# Fitting a nanobody to a barstar family protein

The surface this binder covers is made of helices and neighboring loops, with hydrophobic, acidic and basic side chains close together. It belongs to a barstar family protein from Actinomycetes. The binder is a nanobody, a single antibody domain whose binding loops are called CDR1, CDR2 and CDR3. Every structure and outcome here comes from computer prediction, with nothing measured at the bench.

Target sequence: MWWRERQSEPNSWARCSSQGREFWLNWAREGTNPYGPDPEPGTTYHLDGRHVTDVPAFHCALGEAVNGPGGYFGHDLSAVVDCLRGGYGAEPPFTLVWHDADVARVARTCLGVTPWRDRRPPTFEELLAFLAENGVDVRIA

Starting nanobody: QLQLVESGGGLVQAGGSMRLSCAASRNIRRFVMGWHRQAPGKQRELVAKIFGEHQEYADSVKGRFTISRDNTKNTVYLQMNSLKVEDTAVYYCAARDLLTYETYWGQGTQVTVSS

Modelled complex:
């Protein structure tokens, strides 16, 4: 089972449901050492967008883009902001090349409704703007 | 908490223009800012929203309305051109926190378009 072993291959989360992807993210977070040195500023990272069909998938793909198979870079946008402060594998400014971004652009990314029923995940364009506001230069490929 | 105060509403003749402002009590950079409107007897509807450089508009206002923001003044604007009687409504400023998904609302400003 992937939750019991170190990952050597990317995208093991892709075959999971949205809930399974959330479990994968928790597993990835617990396996991460947040005190490692970050790469040089201006590093380019590559996000594999082929399976980014919902919000958990974005976080799974981002974690692997930055930190390799089984890697973690935030399980929600608040956690991503924390990771962007440094010590989790990347620090702004940096470039993120998002491959196959049309998968996310056309996907409806929604999981979980709070008791208030007002919560909605960001749209693809809101996510891109969020990343840009936080010093991540996203390039679509 | 985030407080939002709308201004700029009033009476305008059809074909005219009007600019609404929404002042926020603190930095709005991480919020999706938007304008909604509610005409008498109708449900509140999204008119326009903006985050960073991304903007979206309801089909009924495309080409006539422009949303913009000034992060240094914590202010969002709605420029309304070529106004129609059916644009008559109470206009509400809204802010959605992308980190918590909470939504904050202003008290609204009346826009009345006369023929």
């Amino acid at each position: 089972m992937w939750w019991r072993e170190r990952q050597s291959e990317p995208n093991s989360w892709a075959r999971c449901s949205s809930q399974g992807r959330e479990f994968w993210l928790n597993w990835a977070r617990e396996g991460t050492n947040p005190y490692g040195p970050d790469p040089e500023p201006g590093t380019t990272y590559h996000l594999d967008g082929r399976h980014v069909t919902d919000v958990p998938a974005f976080h799974c793909a981002l974690g692997e883009a930055v930190n390799g198979p089984g890697g973690y870079f935030g399980h929600d946008l608040s956690a991503v902001v924390d990771c962007l402060r440094g010590g989790y594998g990347a620090e702004p400014p940096f470039t993120l090349v998002w491959h196959d971004a049309d998968v996310a652009r056309v996907a409806r990314t929604c999981l979980g409704v709070t008791p208030w029923r007002d919560r909605r995940p960001p749209t693809f364009e809101e996510l891109l703007a969020f990343l840009a506001e936080n010093g991540v230069d996203v390039r679509i490929a | 908490q985030l407080q939002l105060v709308e201004s700029g509403g009033g009476l305008v003749q059809a074909g005219g223009s009007m600019r609404l402002s929404c002042a926020a009590s603190r930095n709005i950079r991480r919020f999706v800012m938007g304008w909604h409107r509610q005409a008498p007897g109708k449900q509140r509807e999204l008119v326009a929203k903006i985050f960073g450089e991304h903007q979206e508009y309801a089909d009924s206002v495309k080409g006539r309305f422009t949303i913009s923001r000034d992060n240094t003044k914590n202010t969002v604007y709605l420029q309304m051109n070529s106004l129609k009687v059916e644009d008559t409504a109470v206009y509400y400023c809204a802010a959605r926190d992308l980190l918590t998904y909470e939504t904050y609302w202003g008290q609204g400003t009346q826009v009345t378009v006369s023929s």

Residues are numbered sequentially along each chain, without an antibody numbering scheme. Each candidate carries one substitution and is compared with the working design, the best so far. The starting nanobody has no reliable modelled position on the target, so its contacts cannot be assigned.

## The nanobody's binding loops

What happens when Y101E replaces an aromatic residue in CDR3 with an acidic one?

The candidate comes out about level in the prediction, and Tyr101 stays. Glutamate removes the ring and adds a negative charge, but neither version is placed firmly enough to show why this makes so little difference.

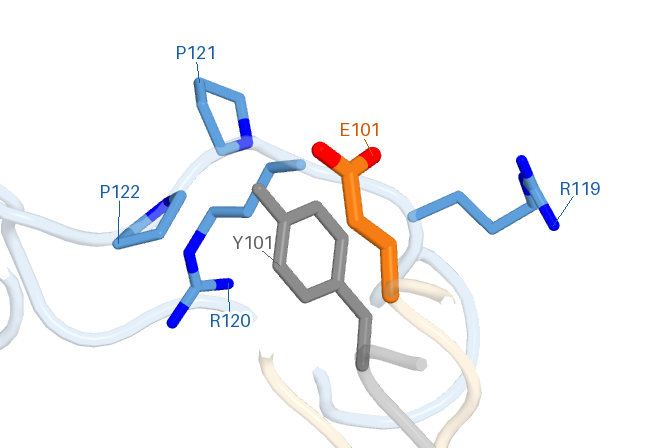
Y101E is shown with the old side chain in gray, the new one in orange, and target residues Arg119, Arg120, Pro121 and Pro122 in blue. Throughout, dashed lines are the polar contacts of just the one model drawn; only those that persist from model to model count as bonds in the text.

How does Y101H, with a smaller ring at the same position, compare?

It comes out behind in the prediction. Histidine is still aromatic and can form hydrogen bonds, but with the docking uncertain, no contact accounts for the drop.

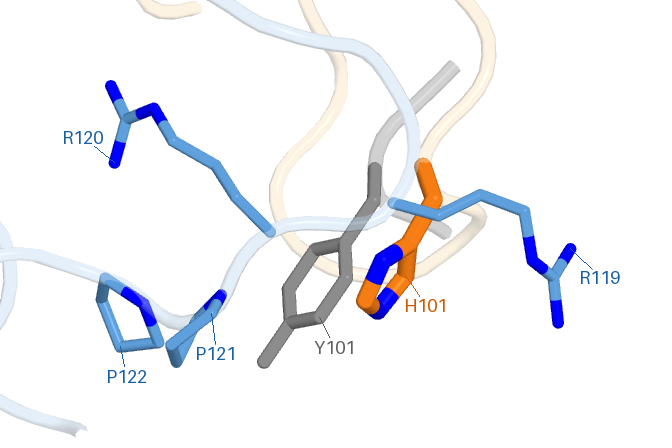
Y101H is shown with target residues Arg119 to Pro122.

In CDR2, what is the effect of H54K?

The prediction puts this candidate behind, so His54 remains. A compact ring gives way to a flexible, positively charged chain, and the target partners of both are unresolved.

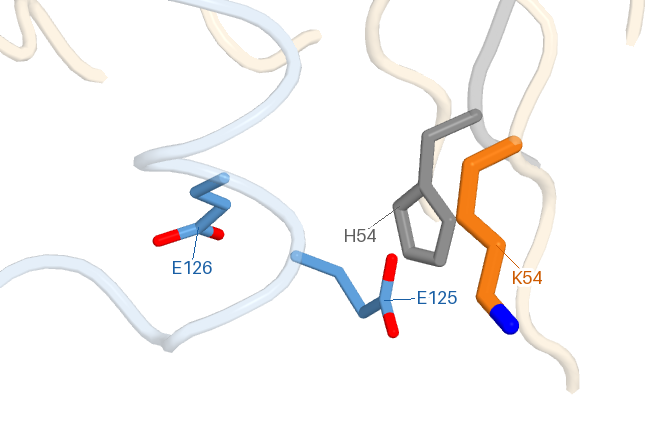
H54K appears with the target's Glu125 and Glu126.

Where does V32A, in CDR1, leave the nanobody?

It falls behind the working design. Alanine offers less nonpolar surface than valine, which may matter, although neither model gives dependable contacts to support that idea.

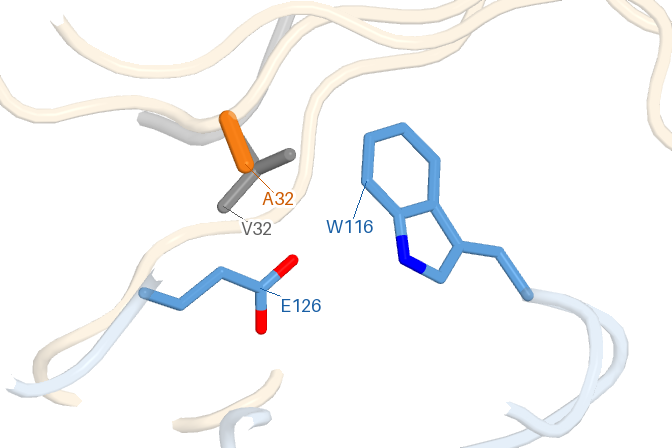
V32A is drawn with target residues Trp116 and Glu126.

What follows from L99V in CDR3?

Valine comes out behind leucine in the prediction. Both are hydrophobic, but valine is shorter and branches nearer the backbone. Shape may therefore count here, though the nanobody's placement remains unsettled.

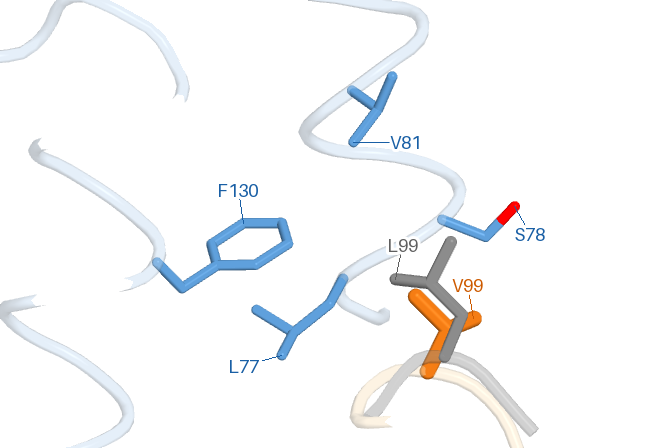
L99V is shown with the target's Leu77, Ser78, Val81 and Phe130.

How does the design respond when Y101F removes only the tyrosine hydroxyl?

The candidate ranks behind. This could suggest a role for the hydroxyl, but neither model is certain enough to identify a hydrogen bond partner for it.

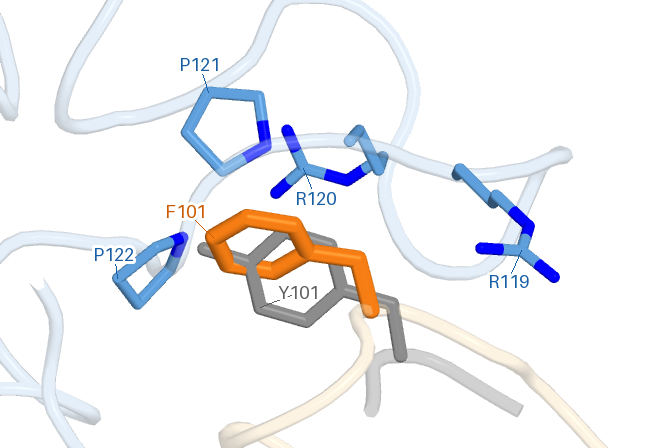
Y101F appears with target residues Arg119 to Pro122.

What does L98Y do in CDR3?

It puts the nanobody behind in the prediction. Tyrosine is bulkier than leucine and has a polar tip. Without a trustworthy arrangement of the two proteins, the effects of size and polarity cannot be separated.

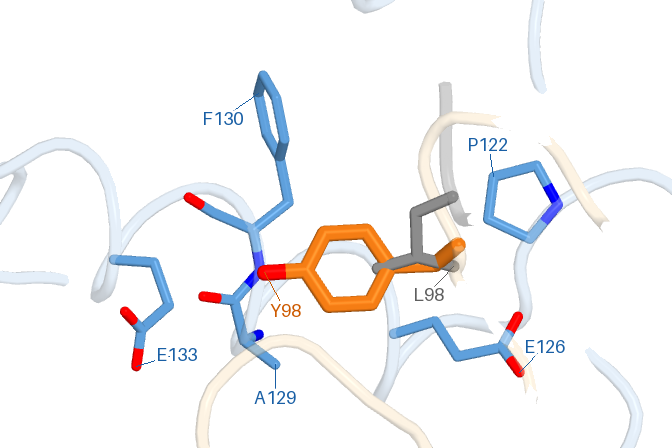
L98Y is drawn with the target's Pro122, Glu126, Ala129, Phe130 and Glu133.

How does a branched aliphatic side chain fare in Y101I?

Isoleucine comes out behind tyrosine. It retains hydrophobic bulk while giving up both ring and hydroxyl, and the docking is again too doubtful to explain the result.

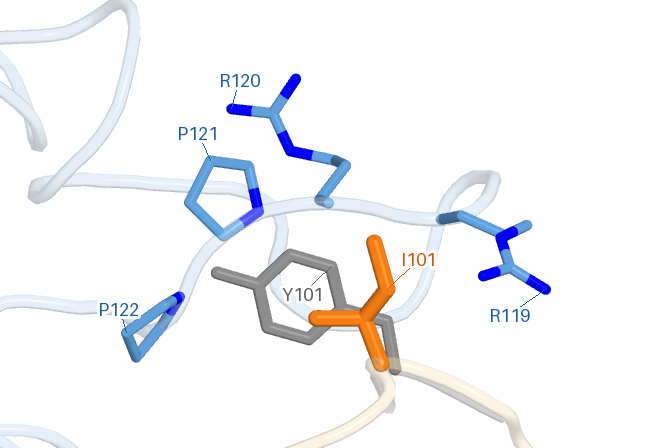
Y101I is shown with target residues Arg119 to Pro122.

Back in CDR1, what comes of adding a carbon with V32I?

The prediction is essentially unchanged, and the working design keeps Val32. This candidate does take up a defined position, with Ile32 against the target's Trp116 and Glu126, where valine had no assignable contacts. Together with V32A, it suggests that either branched side chain suits the position better than a very small one.

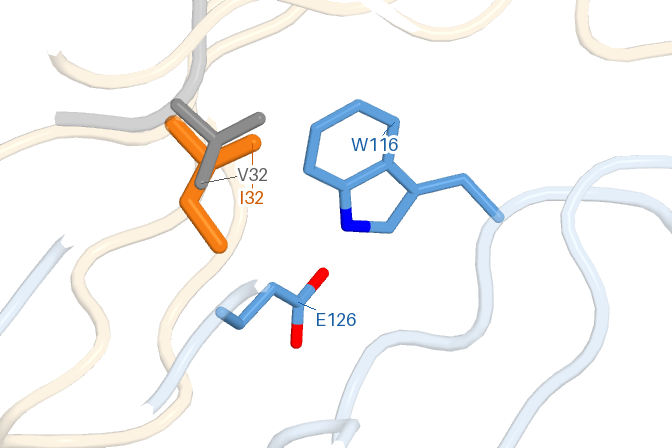
V32I appears with the target's Trp116 and Glu126.

What happens when Y101A reduces the CDR3 tyrosine to a methyl side chain?

Alanine comes out behind in the prediction, with no reliable contacts to interpret. Histidine, phenylalanine, isoleucine and alanine all trail tyrosine while glutamate draws level, so no simple rule of size or aromaticity explains this position.

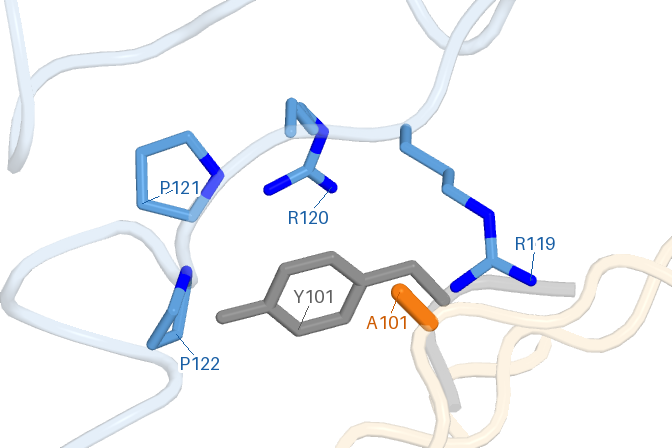
Y101A is drawn with target residues Arg119 to Pro122.

How does L98S, which brings a small polar residue into CDR3, compare?

It finishes behind, and the starting nanobody remains the working design. Neither version docks convincingly. Since both serine and tyrosine trail leucine, a reasonable inference is that position 98 prefers a medium-sized nonpolar side chain.

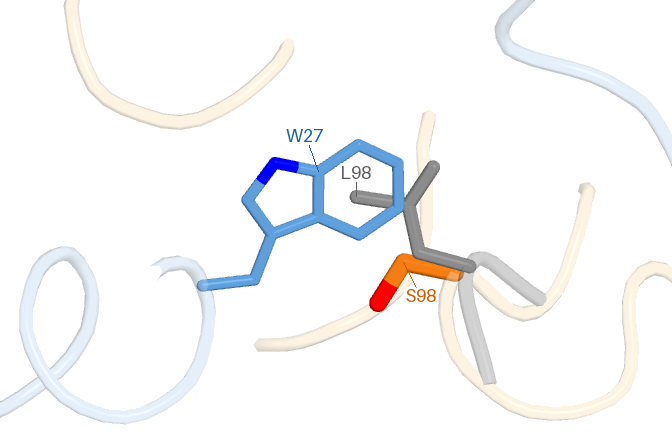
L98S is shown with the target's Trp27, with the old binder laid onto the new pose.

## The target surface around Leu77, Val81 and Phe130

What is the effect of R30Y, which exchanges a positive charge in CDR1 for an aromatic ring?

This candidate comes out far ahead in the prediction and becomes the working design. With Arg30 the nanobody has no settled placement. Tyr30 lies against the target's Val81, Phe130 and Asn134, and also forms a hydrogen bond with Asn134.

Tyrosine plausibly suits this spot because its ring can cover the nonpolar valine and phenylalanine while its hydroxyl can engage a polar neighbor. Arginine's charged end would be costly to bury on such a surface.

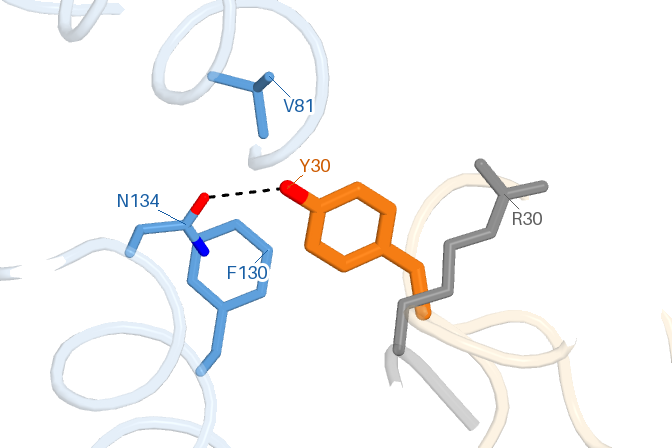
R30Y appears with target residues Val81, Phe130 and Asn134.

With Tyr30 in place, how does L99W in CDR3 fare?

The prediction puts it far behind, so Leu99 stays. In the working design, Leu99 rests against the target's Leu77; with tryptophan, the nanobody no longer has a reliable position. The large double ring may not fit the available space. Given that the shorter valine also trails in the starting background, this site seems to favor leucine's particular size and shape.

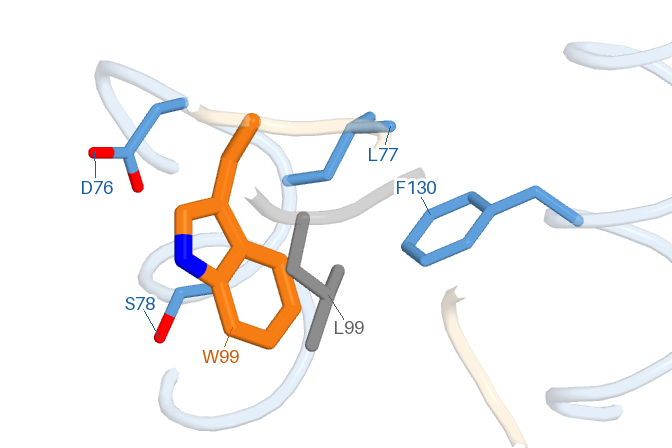
L99W is drawn with the target's Asp76, Leu77, Ser78 and Phe130.

## The target's Arg120 loop and the adjoining helix

What does H54K do in CDR2 when the nanobody carries Tyr30?

It comes out behind once more and is not kept. His54 sits against the target's Glu125, whereas Lys54 only grazes it. Lysine beside glutamate might be expected to form a salt bridge, but none appears in the model.

New contacts arise elsewhere, between binder Leu98 and target Glu126 and between binder Glu102 and target Arg119, without rescuing the candidate. The loss of close packing at position 54 may outweigh any attraction between the charges.

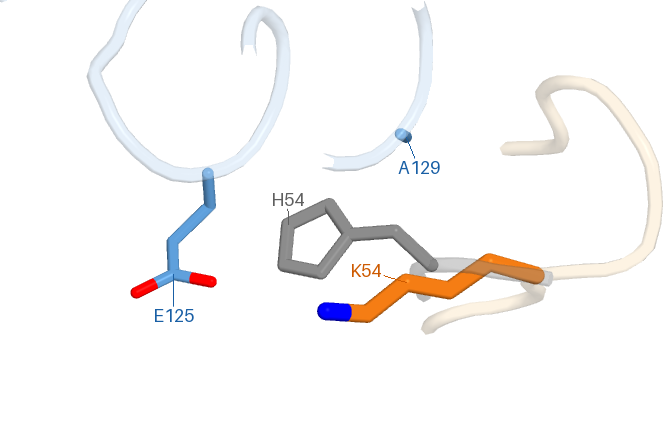
H54K is shown with target residues Glu125 and Ala129.

Where does R96Y, near the start of CDR3, leave the design?

Tyrosine comes out ahead in the prediction and joins Tyr30 in the working design. Binder Arg96 touches the target's Trp116, forms a salt bridge with Glu126 and hydrogen bonds to the backbone of Arg120, but it also holds its positive charge close to that of Arg120. Tyr96 keeps the backbone hydrogen bond and lies against the target's Arg120 and Pro122. Elsewhere, binder Phe51 gains contact with target Glu133.

Relief of charge repulsion, together with the ring's fit against the loop, probably more than repays the lost salt bridge. A charged residue has to be judged by all of its neighbors.

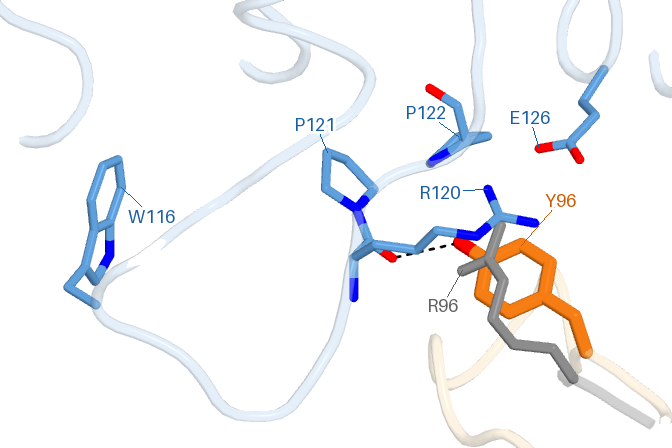
R96Y appears with the target's Trp116, Arg120, Pro121, Pro122 and Glu126.

How does F51I, an exchange of hydrophobic residues in CDR2, compare?

The two come out about even, and Phe51 is retained. Phenylalanine covers the target's Ala129, Phe130 and Glu133, while isoleucine keeps Ala129 and Phe130 and meets Glu126 in place of Glu133.

Other contacts shift too. Binder Arg29 gains hydrogen bonds to target Asn134 and the backbone of Glu133, and binder Val32 meets target Trp116. Meanwhile, binder Tyr96 and Tyr101 lose touch with target Pro122, and the salt bridge from binder Glu102 to target Arg119 disappears. Gains in CDR1 may roughly cancel losses in CDR3.

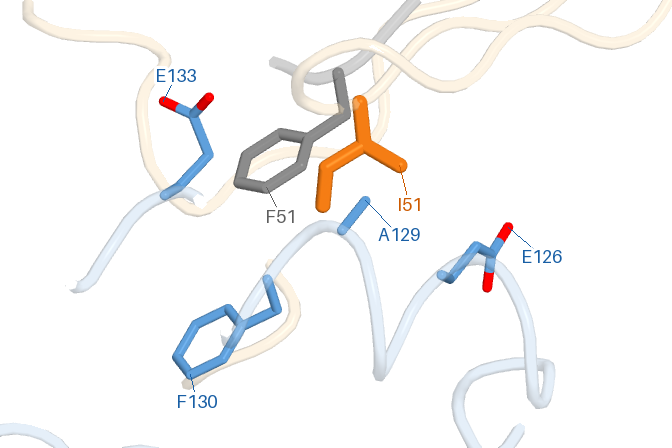
F51I is drawn with target residues Glu126, Ala129, Phe130 and Glu133.

What happens when H54L puts an aliphatic side chain into CDR2?

The candidate comes out ahead in the prediction, and Leu54 is carried forward. In the design with Tyr96, His54 touches the target's Ala129. Leucine holds that contact and extends to Glu125 and Glu126, although binder Tyr101 stops packing against target Arg120.

Glutamate has nonpolar carbons beneath its charged tip, and leucine probably fits against these and the neighboring alanine. That reading also agrees with lysine's poor showing: the position appears to reward close packing more than an opposite charge.

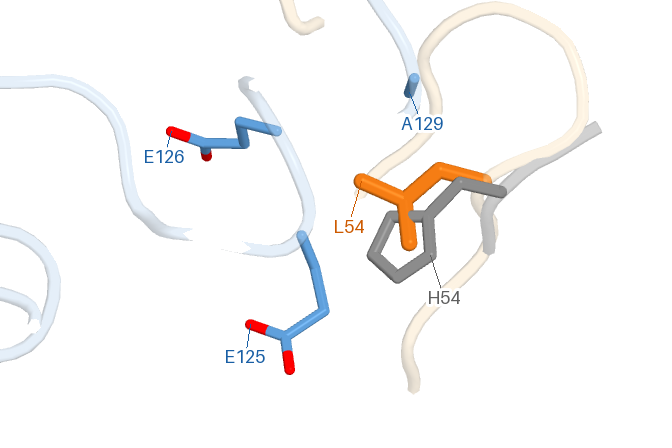
H54L is shown with the target's Glu125, Glu126 and Ala129.

## The interface as a whole

The best design overall combines R30Y, R96Y and H54L. It comes out far ahead of the starting nanobody in the prediction, and its interface is modelled with confidence.

Final nanobody: QLQLVESGGGLVQAGGSMRLSCAASRNIRYFVMGWHRQAPGKQRELVAKIFGELQEYADSVKGRFTISRDNTKNTVYLQMNSLKVEDTAVYYCAAYDLLTYETYWGQGTQVTVSS

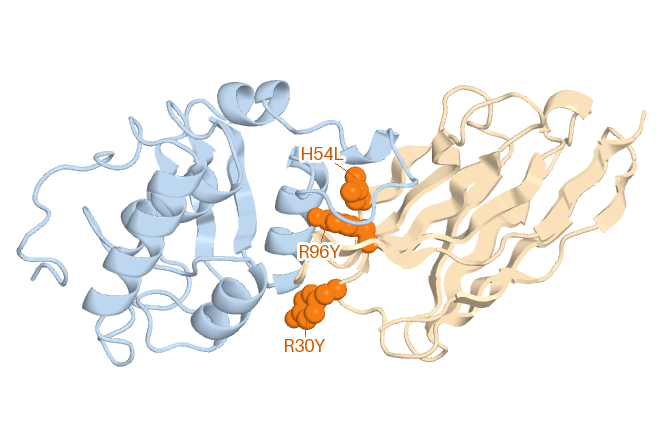
The whole final complex is shown with the target in pale blue, the binder in pale orange, and the side chains that differ from the start as orange spheres.

The predictions favor a binder that covers the hydrophobic surface around the target's Phe130. Tyrosine at binder position 30 brings the largest gain, pairing a ring against target Val81 and Phe130 with a hydrogen bond to Asn134. Leucines at binder positions 98 and 99 both reach target Leu77 and Phe130, while position 51 accepts either phenylalanine or isoleucine against Ala129 and Phe130.

Along the acidic part of the helix, the favored binder residues are leucine at 54 and valine or isoleucine at 32. Binder Lys49 supplies a salt bridge to target Glu126, and binder Glu56 lies near the like-charged Glu125, though no candidate tests either. At the target's basic loop, the predictions prefer a neutral tyrosine at binder position 96. Both it and binder Tyr101 touch target Pro122 and hydrogen bond to the backbone of Arg120, Tyr101 through its own backbone, while binder Glu102 pairs with target Arg119.

The choices to avoid, by these predictions, are arginine at binder positions 30 and 96, lysine at 54 and, especially, tryptophan at 99. Less securely explained, because they are tested only where the docking is uncertain, are the penalties for alanine at 32, serine or tyrosine at 98, valine at 99, and histidine, phenylalanine, isoleucine or alanine at 101. Despite the many charges on this surface, each predicted gain comes from an uncharged side chain that fits closely against it.